# Nanobody substitutions against a Bacillales JAB domain-containing protein

The target is a JAB domain-containing protein from Bacillales.

Target sequence: MVQEVEARYVIRCPEDAAKTAARFIGDDDREVFFVMCLNTKNEVVAVHRCHVGALNMSVVHPREVFKVAILNNAASIIVAHQYPSGNVTPSREDVEITQRLAETGKIIGIEVLDHVIINYKAEYTSLRERGVFLE

Starting nanobody, numbered sequentially along the chain: EVQLVESGGGLVQPGGSLRLSCAASGFTISDYSMSWVRQAPGKGLEWVSYISDNGGRTNYADSVKGRFTISRDNSKNTLYLQMNSLRAEDTASYYCARIPSYLGGSAVWGQGTLVTVSS

Predicted starting complex, target first:
């Protein structure tokens, strides 16, 4: 599901990403994975939401993420993930998909700025802050 | 020239303490989040700790939580790591790193400072 946004949500840091993601989650406390597409000013221009069931992180594939990014003319993307527990601790699978997405983004020319694990209270863990993107 | 220089490493007994410093030059650390990363002999890199640009958020690896404290003094352009209750497994080269921001910048690494915990 792709949602176009009218408001200017500027994402400068992981806290901005978490607050913006929480607005799109609303009251939903289910497992949610979504892609925030950003323009060259780091403004959110589209949000793509998919349901990720209790076991479905393995079905998040770079081609689905970047299809959304390309169709929305993203300069960069941030991906966000909420677990039903509200726990913001990243799994090993979260790290692995993040590394795969980052590598794909370098090839395609659409940078992945971060992967944030969030909850509806806008609490978060940034995988960038955890050194997952360090080279 | 952008540069990070670590200092404060050395030989310490188990249970001892050390304070590492990381002096930044060529950029202003208040614009960046920073991390400590370590590498034990013959091992890969292990992320140790993170601190946000204003110091309001910190995170620690489970292996050091409760024993290490990351801090920054933006007025001195310097990052610190206070290491208490040191163990043999903390023996490593310790590197400070500048975390790229969403608005740009590249990762910057220091050359490292060796910490040896041995009786």
């Amino acid at each position: 599901m792709v949602q176009e946004v009218e408001a200017r949500y500027v994402i400068r840091c992981p806290e901005d990403a978490a607050k913006t993601a929480a607005r799109f989650i609303g009251d939903d406390d289910r497992e949610v994975f979504f892609v925030m597409c950003l323009n060259t000013k780091n403004e959110v221009v589209a949000v793509h939401r998919c349901h990720v069931g209790a076991l479905n992180m393995s079905v998040v594939h770079p081609r689905e993420v970047f299809k959304v990014a390309i169709l929305n003319n993203a300069a960069s993307i941030i991906v966000a993930h909420q677990y039903p527990s509200g726990n913001v601790t990243p799994s090993r699978e979260d790290v692995e998909i993040t590394q795969r997405l980052a590598e794909t983004g370098k090839i395609i020319g659409i940078e992945v700025l971060d992967h944030v694990i969030i909850n509806y209270k806008a609490e978060y863990t940034s995988l960038r802050e955890r050194g997952v993107f360090l080279e | 020239e952008v540069q990070l220089v670590e200092s404060g490493g050395g030989l310490v007994q188990p249970g001892g303490s050390l304070r590492l410093s990381c002096a930044a030059s060529g950029f202003t650390i208040s614009d960046y989040s920073m991390s400590w990363v370590r590498q034990a002999p013959g091992k890969g890199l292990e992320w140790v700790s993170y601190i946000s640009d204003n110091g309001g958020r910190t995170n620690y690896a489970d292996s050091v939580k409760g024993r290490f404290t990351i801090s920054r003094d933006n007025s001195k352009n310097t990052l610190y790591l206070q290491m208490n209750s040191l163990r043999a497994e903390d023996t490593a080269s310790y590197y400070c790193a500048r975390i790229p921001s969403y608005l740009g910048g590249s990762a910057v690494w220091g050359q490292g400072t060796l910490v040896t915990v041995s009786s």

All structures and binding effects here are computed estimates that only experiments could confirm.

## The CDR3 loop

What does I99M/Y102V do to the starting nanobody, our first template? Its Ile99 rests on the target's Arg128, while its Tyr102 nestles among the target's Ile11, Arg12, Cys13, Pro14, Ile78, Leu113, Asp114 and Arg128 and hydrogen-bonds to Asp114.

Predicted binding is much weaker, and no reliable pose emerges. Valine probably cannot fill the tyrosine's pocket, though Met99 may share the blame.

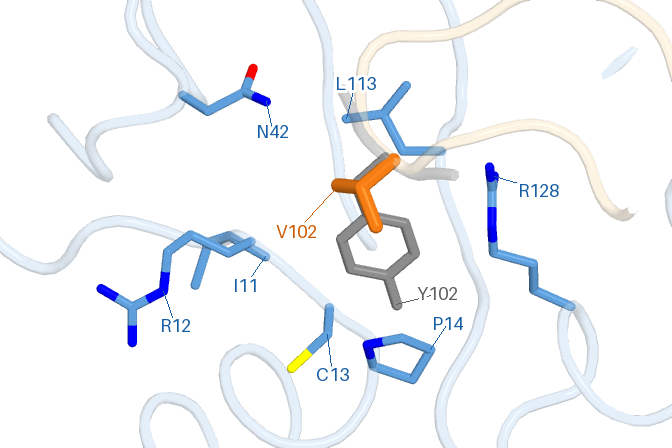
Y102V near the target's Arg12, Pro14 and Leu113, with the old side chain gray, the new one orange and target residues blue. The close-ups each come from a single predicted structure, whose polar contacts are dashed; the discussion ignores those that don't recur across predictions.

How does R98M/Y102D fare, replacing the same tyrosine and an arginine that only grazes the target's Leu134?

Predicted affinity is far lower. The nanobody has no dependable placement, plausibly because aspartate brings a negative charge to a partly nonpolar pocket beside the target's acidic Asp114.

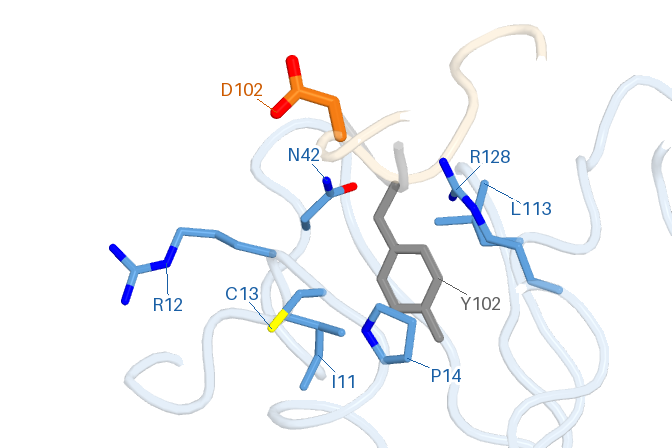
Y102D with the target's Ile11, Arg12, Leu113 and Arg128.

What about S35Q/Y102V, which changes the pocket tyrosine together with Ser35, a CDR1 residue just within reach of the target's Glu129?

The pair is predicted to weaken binding greatly, leaving the pose uncertain. Val102 has now fared badly with different partners, making it the likelier cause.

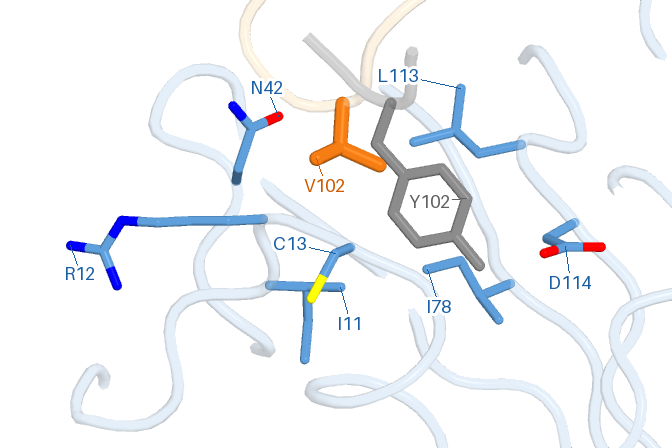
Y102V with the target's Ile78, Leu113 and Asp114.

## Around the target's Glu129

What follows from Y50H/R57F in CDR2? Tyr50 packs against and hydrogen-bonds to the target's Glu129. Arg57 forms a salt bridge with that glutamate, lies against the target's Tyr124 and hydrogen-bonds to its side chain and backbone.

Predicted binding is much weaker. His50 keeps both kinds of contact with Glu129, and the binder's Ser33 joins in, but Phe57 retains only packing on Tyr124. Losing the charge pair and hydrogen bonds is a likely cost, although the histidine's effect cannot be separated.

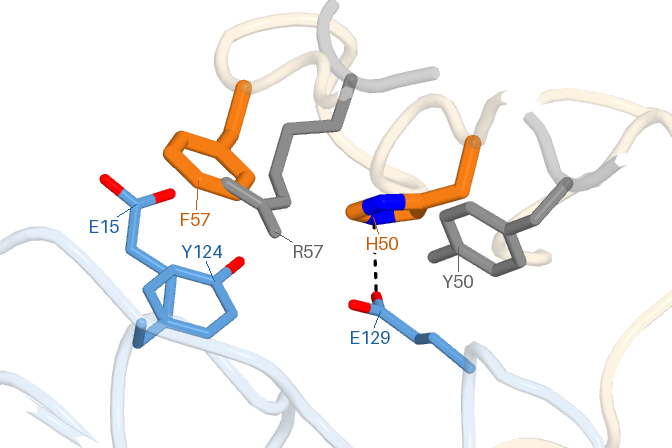
Y50H/R57F with the target's Glu15, Tyr124 and Glu129.

Where does N59K/L103F lead? Asn59 brushes the target's Glu129 and Arg130, and Leu103 leans on its Arg12 and Asn42.

Predicted affinity is lower. Lys59 makes a salt bridge to Glu129, Phe103 keeps the leucine's partners, and the binder's Ser35 and Ala107 gain contacts. However, Arg57 loses its packing and backbone hydrogen bond with the target's Tyr124, and Trp109 leaves the target's Leu134. These losses may outweigh the new charge pair.

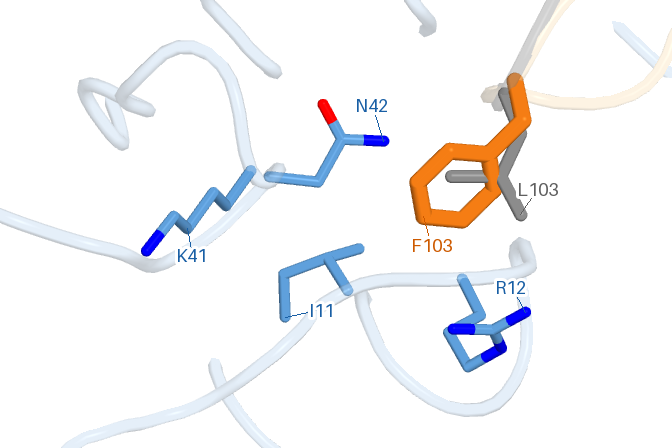
L103F with the target's Ile11, Arg12, Lys41 and Asn42.

## The pocket beside the target's Asp114

What is the effect of I99R/Y102D, which puts charges in place of the isoleucine on the target's Arg128 and the tyrosine in the pocket?

It is predicted to weaken binding sharply, and no trustworthy pose is found. Both substitutions could place like charges together, Arg99 by the target's Arg128 and Asp102 by its Asp114.

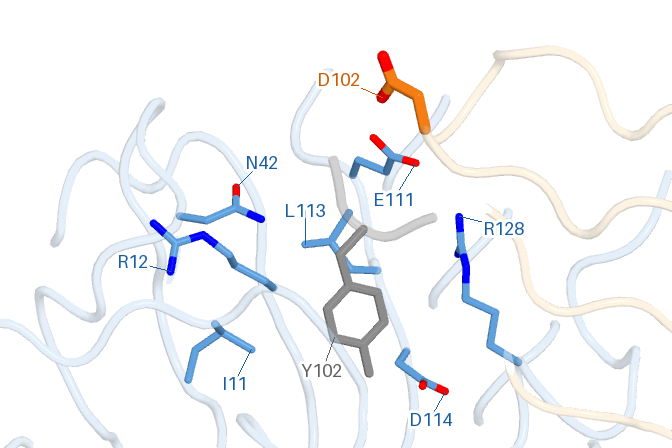
Y102D laid onto the template's pose, with the target's Leu113, Asp114 and Arg128.

How does Y50N/Y102K compare, replacing the tyrosines that hydrogen-bond to the target's Glu129 and Asp114?

Predicted affinity falls far below the template's, with no convincing placement. Lysine could in principle pair with Asp114, but its flexible chain is probably a poor substitute for a flat ring. Asn50 may add to the loss.

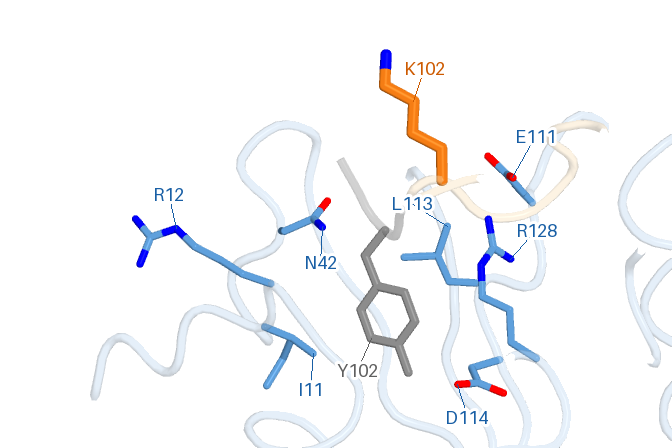
Y102K laid onto the template's pose, with the target's Arg12, Glu111 and Asp114.

What happens with S35R/Y102W, which enlarges both the serine near the target's Glu129 and the ring in the pocket?

Predicted binding is much weaker. Trp102 keeps the tyrosine's packing partners and gains a backbone hydrogen bond to the target's Asn42, but loses the bond to Asp114. Arg35 forms a salt bridge with the target's Glu135, while the binder's Trp109 comes off Leu134. Either the missing hydroxyl or crowding by arginine could be responsible.

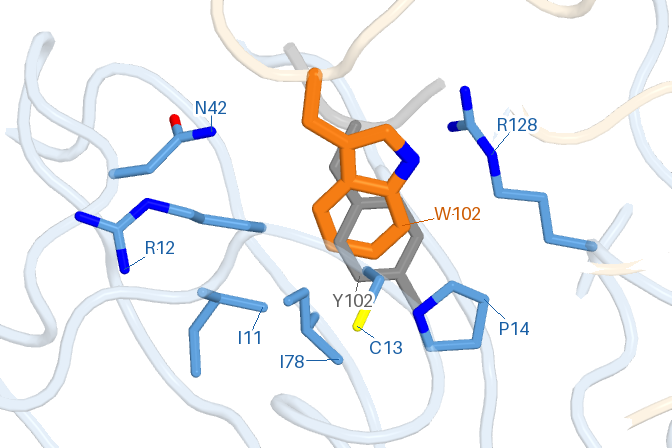
Y102W with the target's Ile11, Pro14, Asn42 and Ile78.

## The target's stretch from Arg128 to Leu134

What does S33G/N59L do? Ser33 has no lasting contact with the target, and Asn59 only skims its Glu129 and Arg130.

Predicted affinity is higher, and this variant becomes the template. Gly33 has no steady contact either, and Leu59 remains marginal. The binder's Arg57 now packs on Glu129, while Tyr50 loses its hydrogen bond there. These contacts do not clearly explain the gain.

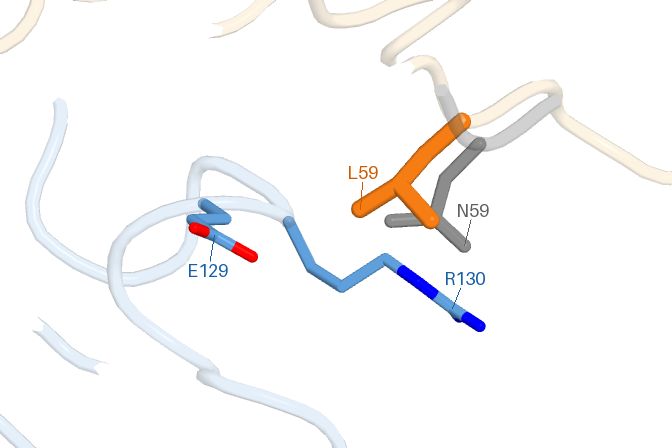
N59L with the target's Glu129 and Arg130.

What comes of Y50F/R98M, given that Tyr50 now simply packs on the target's Glu129 and Arg98 hardly reaches its Leu134?

Predicted binding is essentially unchanged, so the template stays. Phe50 packs as the tyrosine did, and Met98 has no steady contact. The hydroxyl at 50 seems dispensable here, and tolerance of Met98 points to Asp102 as the trouble in the R98M/Y102D round.

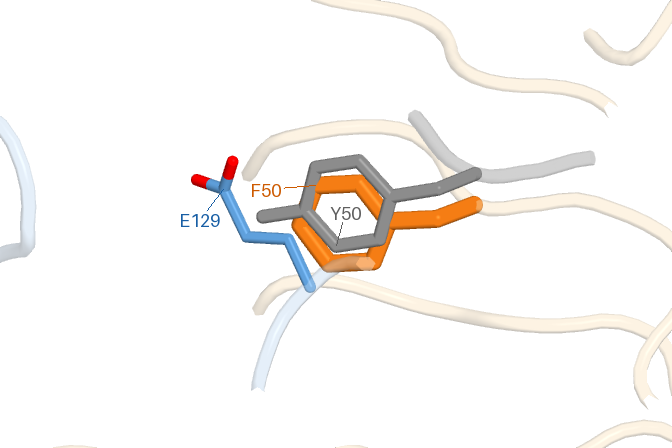
Y50F with the target's Glu129.

How does the template respond to S35D/I99V? Ser35 lies at the fringe of the target's Glu129, and Ile99 now touches both its Arg128 and Leu134.

The pair is predicted to strengthen binding and is carried forward. Asp35 hydrogen-bonds to the target's Gly131 backbone and packs on Leu134, while Val99 keeps only Arg128. The binder's Ala107 also packs on Leu134, and Trp109 hydrogen-bonds to that residue's backbone. The smaller valine may let this segment settle closer, though neither substitution is tested alone.

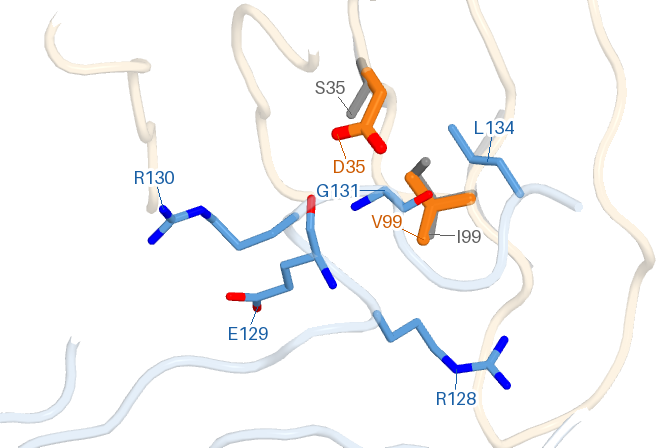
S35D/I99V with the target's Arg128, Gly131 and Leu134.

What about Y50N/S101R, replacing the ring on the target's Glu129 and a serine that grazes its Arg128?

Predicted affinity is far lower. Asn50 still touches Glu129 and hydrogen-bonds to its backbone, but the binder's Arg57 stops packing there. Arg101 remains peripheral, Tyr102 loses the template's backbone hydrogen bond to the target's Asn42, and Leu103 shifts from the target's Arg12 to Asn42. The smaller residue at 50, or a new positive charge near Arg128, may unsettle the loops.

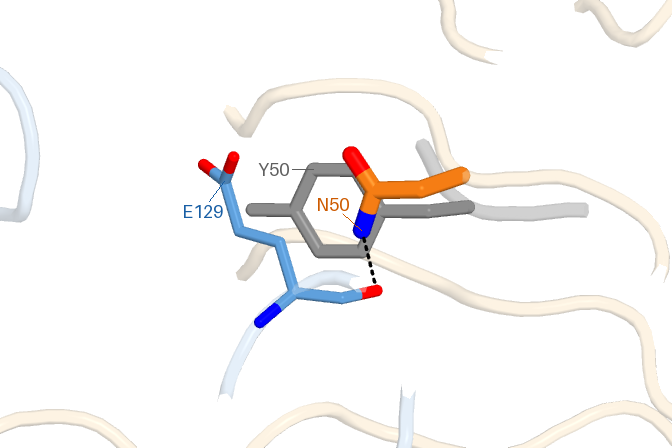
Y50N with the target's Glu129.

## The CDR3 and CDR2 contacts

What does S101T/Y102N bring? Ser101 sits at the edge of the target's Arg128, and Tyr102 fills the pocket, hydrogen-bonding to the target's Asp114 and Asn42.

Predicted binding is much weaker, with no well-defined pose. Asparagine can make hydrogen bonds but probably lacks the necessary reach and surface. Threonine's share is unknown.

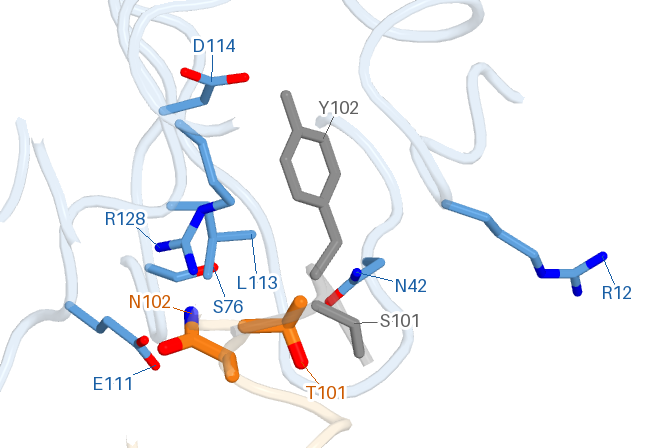
S101T/Y102N laid onto the template's pose, with the target's Asn42, Asp114 and Arg128.

How does Y50T/A107V fare, where Tyr50 lies against the target's Glu129 and Ala107 against its Leu134?

This round is predicted to weaken binding greatly. Both new residues keep those partners, and Thr50 adds a hydrogen bond to the Glu129 backbone. Yet the binder's Arg57 loses its packing on Glu129, as with Asn50, and its Asp35 and Ala97 lose Leu134. The large ring at 50 may support its neighbours, and valine may crowd Leu134.

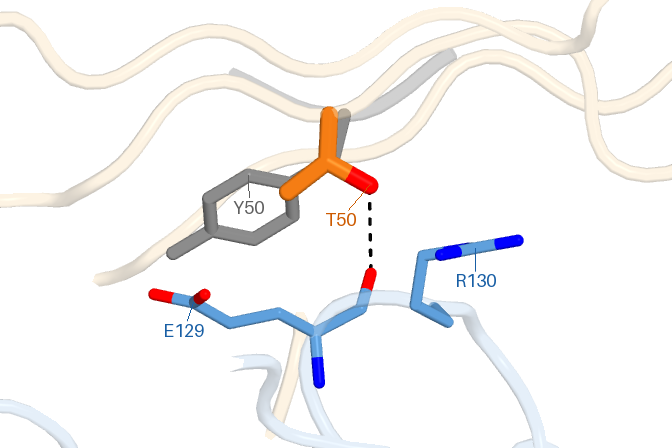
Y50T with the target's Glu129 and Arg130.

What results from V99G/Y102G, which removes the side chains on the target's Arg128 and in the pocket?

Predicted affinity drops steeply, and the pose cannot be established. The glycines probably leave the pocket empty and make CDR3 more flexible.

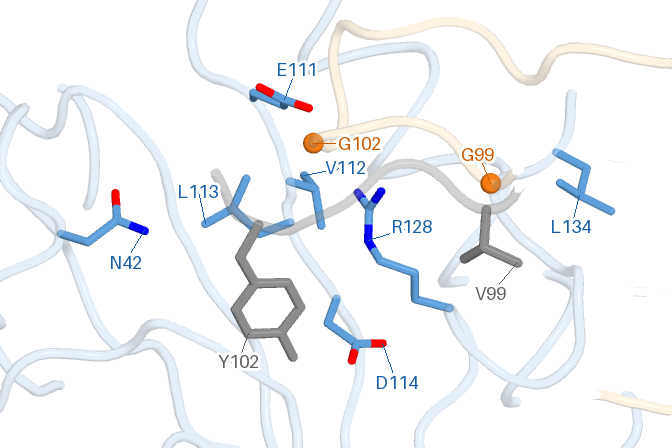
V99G/Y102G laid onto the template's pose, with the target's Leu113, Asp114 and Arg128.

What does R57K/L59F change? Arg57 packs on the target's Tyr124 and Glu129 and forms a salt bridge with the latter, while Leu59 only brushes Glu129 and Arg130.

Predicted binding is stronger, making this the new template. Lys57 forms salt bridges with the target's Glu15 and Glu129 and hydrogen-bonds to Tyr124. Phe59 packs against Glu129 and Arg130. The binder's framework Val37 and Trp47 gain contact with Leu134 and Gly131 respectively, although Asp35 and Ala97 leave Leu134 and Pro100 loses its backbone hydrogen bond to Arg128. The added charge pairing and broader ring may both help.

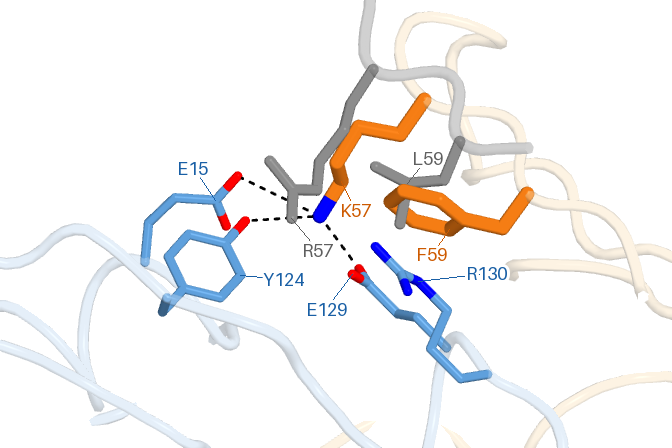
R57K/L59F with the target's Glu15, Tyr124, Glu129 and Arg130.

What is the effect of Y102F/L103I, which removes the hydroxyl bonded to the target's Asp114 and reshapes the leucine on its Arg12?

Predicted affinity is far lower, and no reliable pose remains. Phenylalanine preserves the ring, so the hydroxyl may be crucial, though isoleucine's branching could also distort the loop.

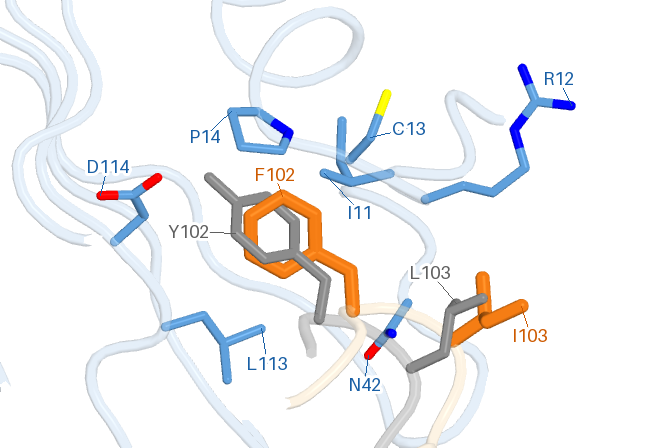
Y102F/L103I with the target's Arg12, Leu113 and Asp114.

## The complex as a whole

The best design carries S33G/S35D/R57K/N59F/I99V. Its predicted binding is much stronger than the starting nanobody's, and its interface is modelled with confidence.

Final nanobody: EVQLVESGGGLVQPGGSLRLSCAASGFTISDYGMDWVRQAPGKGLEWVSYISDNGGKTFYADSVKGRFTISRDNSKNTLYLQMNSLRAEDTASYYCARVPSYLGGSAVWGQGTLVTVSS

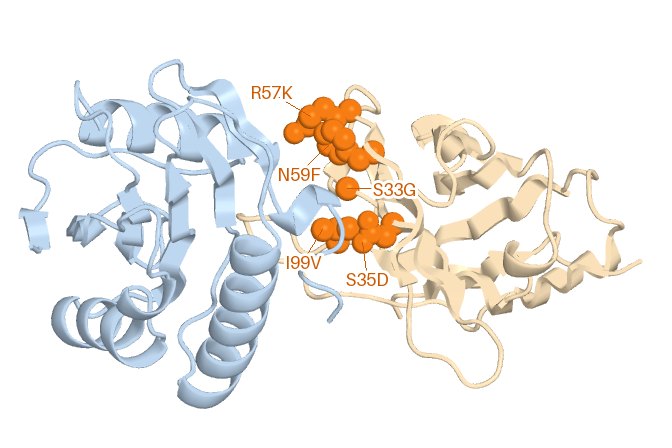
The whole final complex, with the target pale blue, the binder pale orange and side chains that differ from the start as orange spheres.

## What this target wants from a binder

The predictions favor tyrosine at binder position 102, with its ring in the pocket lined by the target's Ile11 to Pro14, Ile78 and Leu113, and its hydroxyl on Asp114. Every variant replacing it has much weaker predicted binding, though each also carries another substitution.

Around the target's Glu129, they favor tyrosine or phenylalanine at binder position 50, a positive charge at 57, and a hydrophobic residue at 59. Lysine at 57 with phenylalanine at 59 fares best, with the lysine also reaching the target's Glu15 and Tyr124.

The binder's Val99 and Pro100 cover the target's Arg128, Leu103 rests on Arg12, and the framework's Val37, Trp47 and Trp109 supply nonpolar surface for Leu134. Gly33 and Asp35 arrive in favorable pairs but make no steady contact in the final complex, so their own value is uncertain.

The predictions argue against replacing Tyr102, putting small polar residues at 50, or removing the charge at 57. A new salt bridge or hydrogen bond is not enough on its own, since several variants gain one, lose contacts elsewhere and have lower predicted affinity.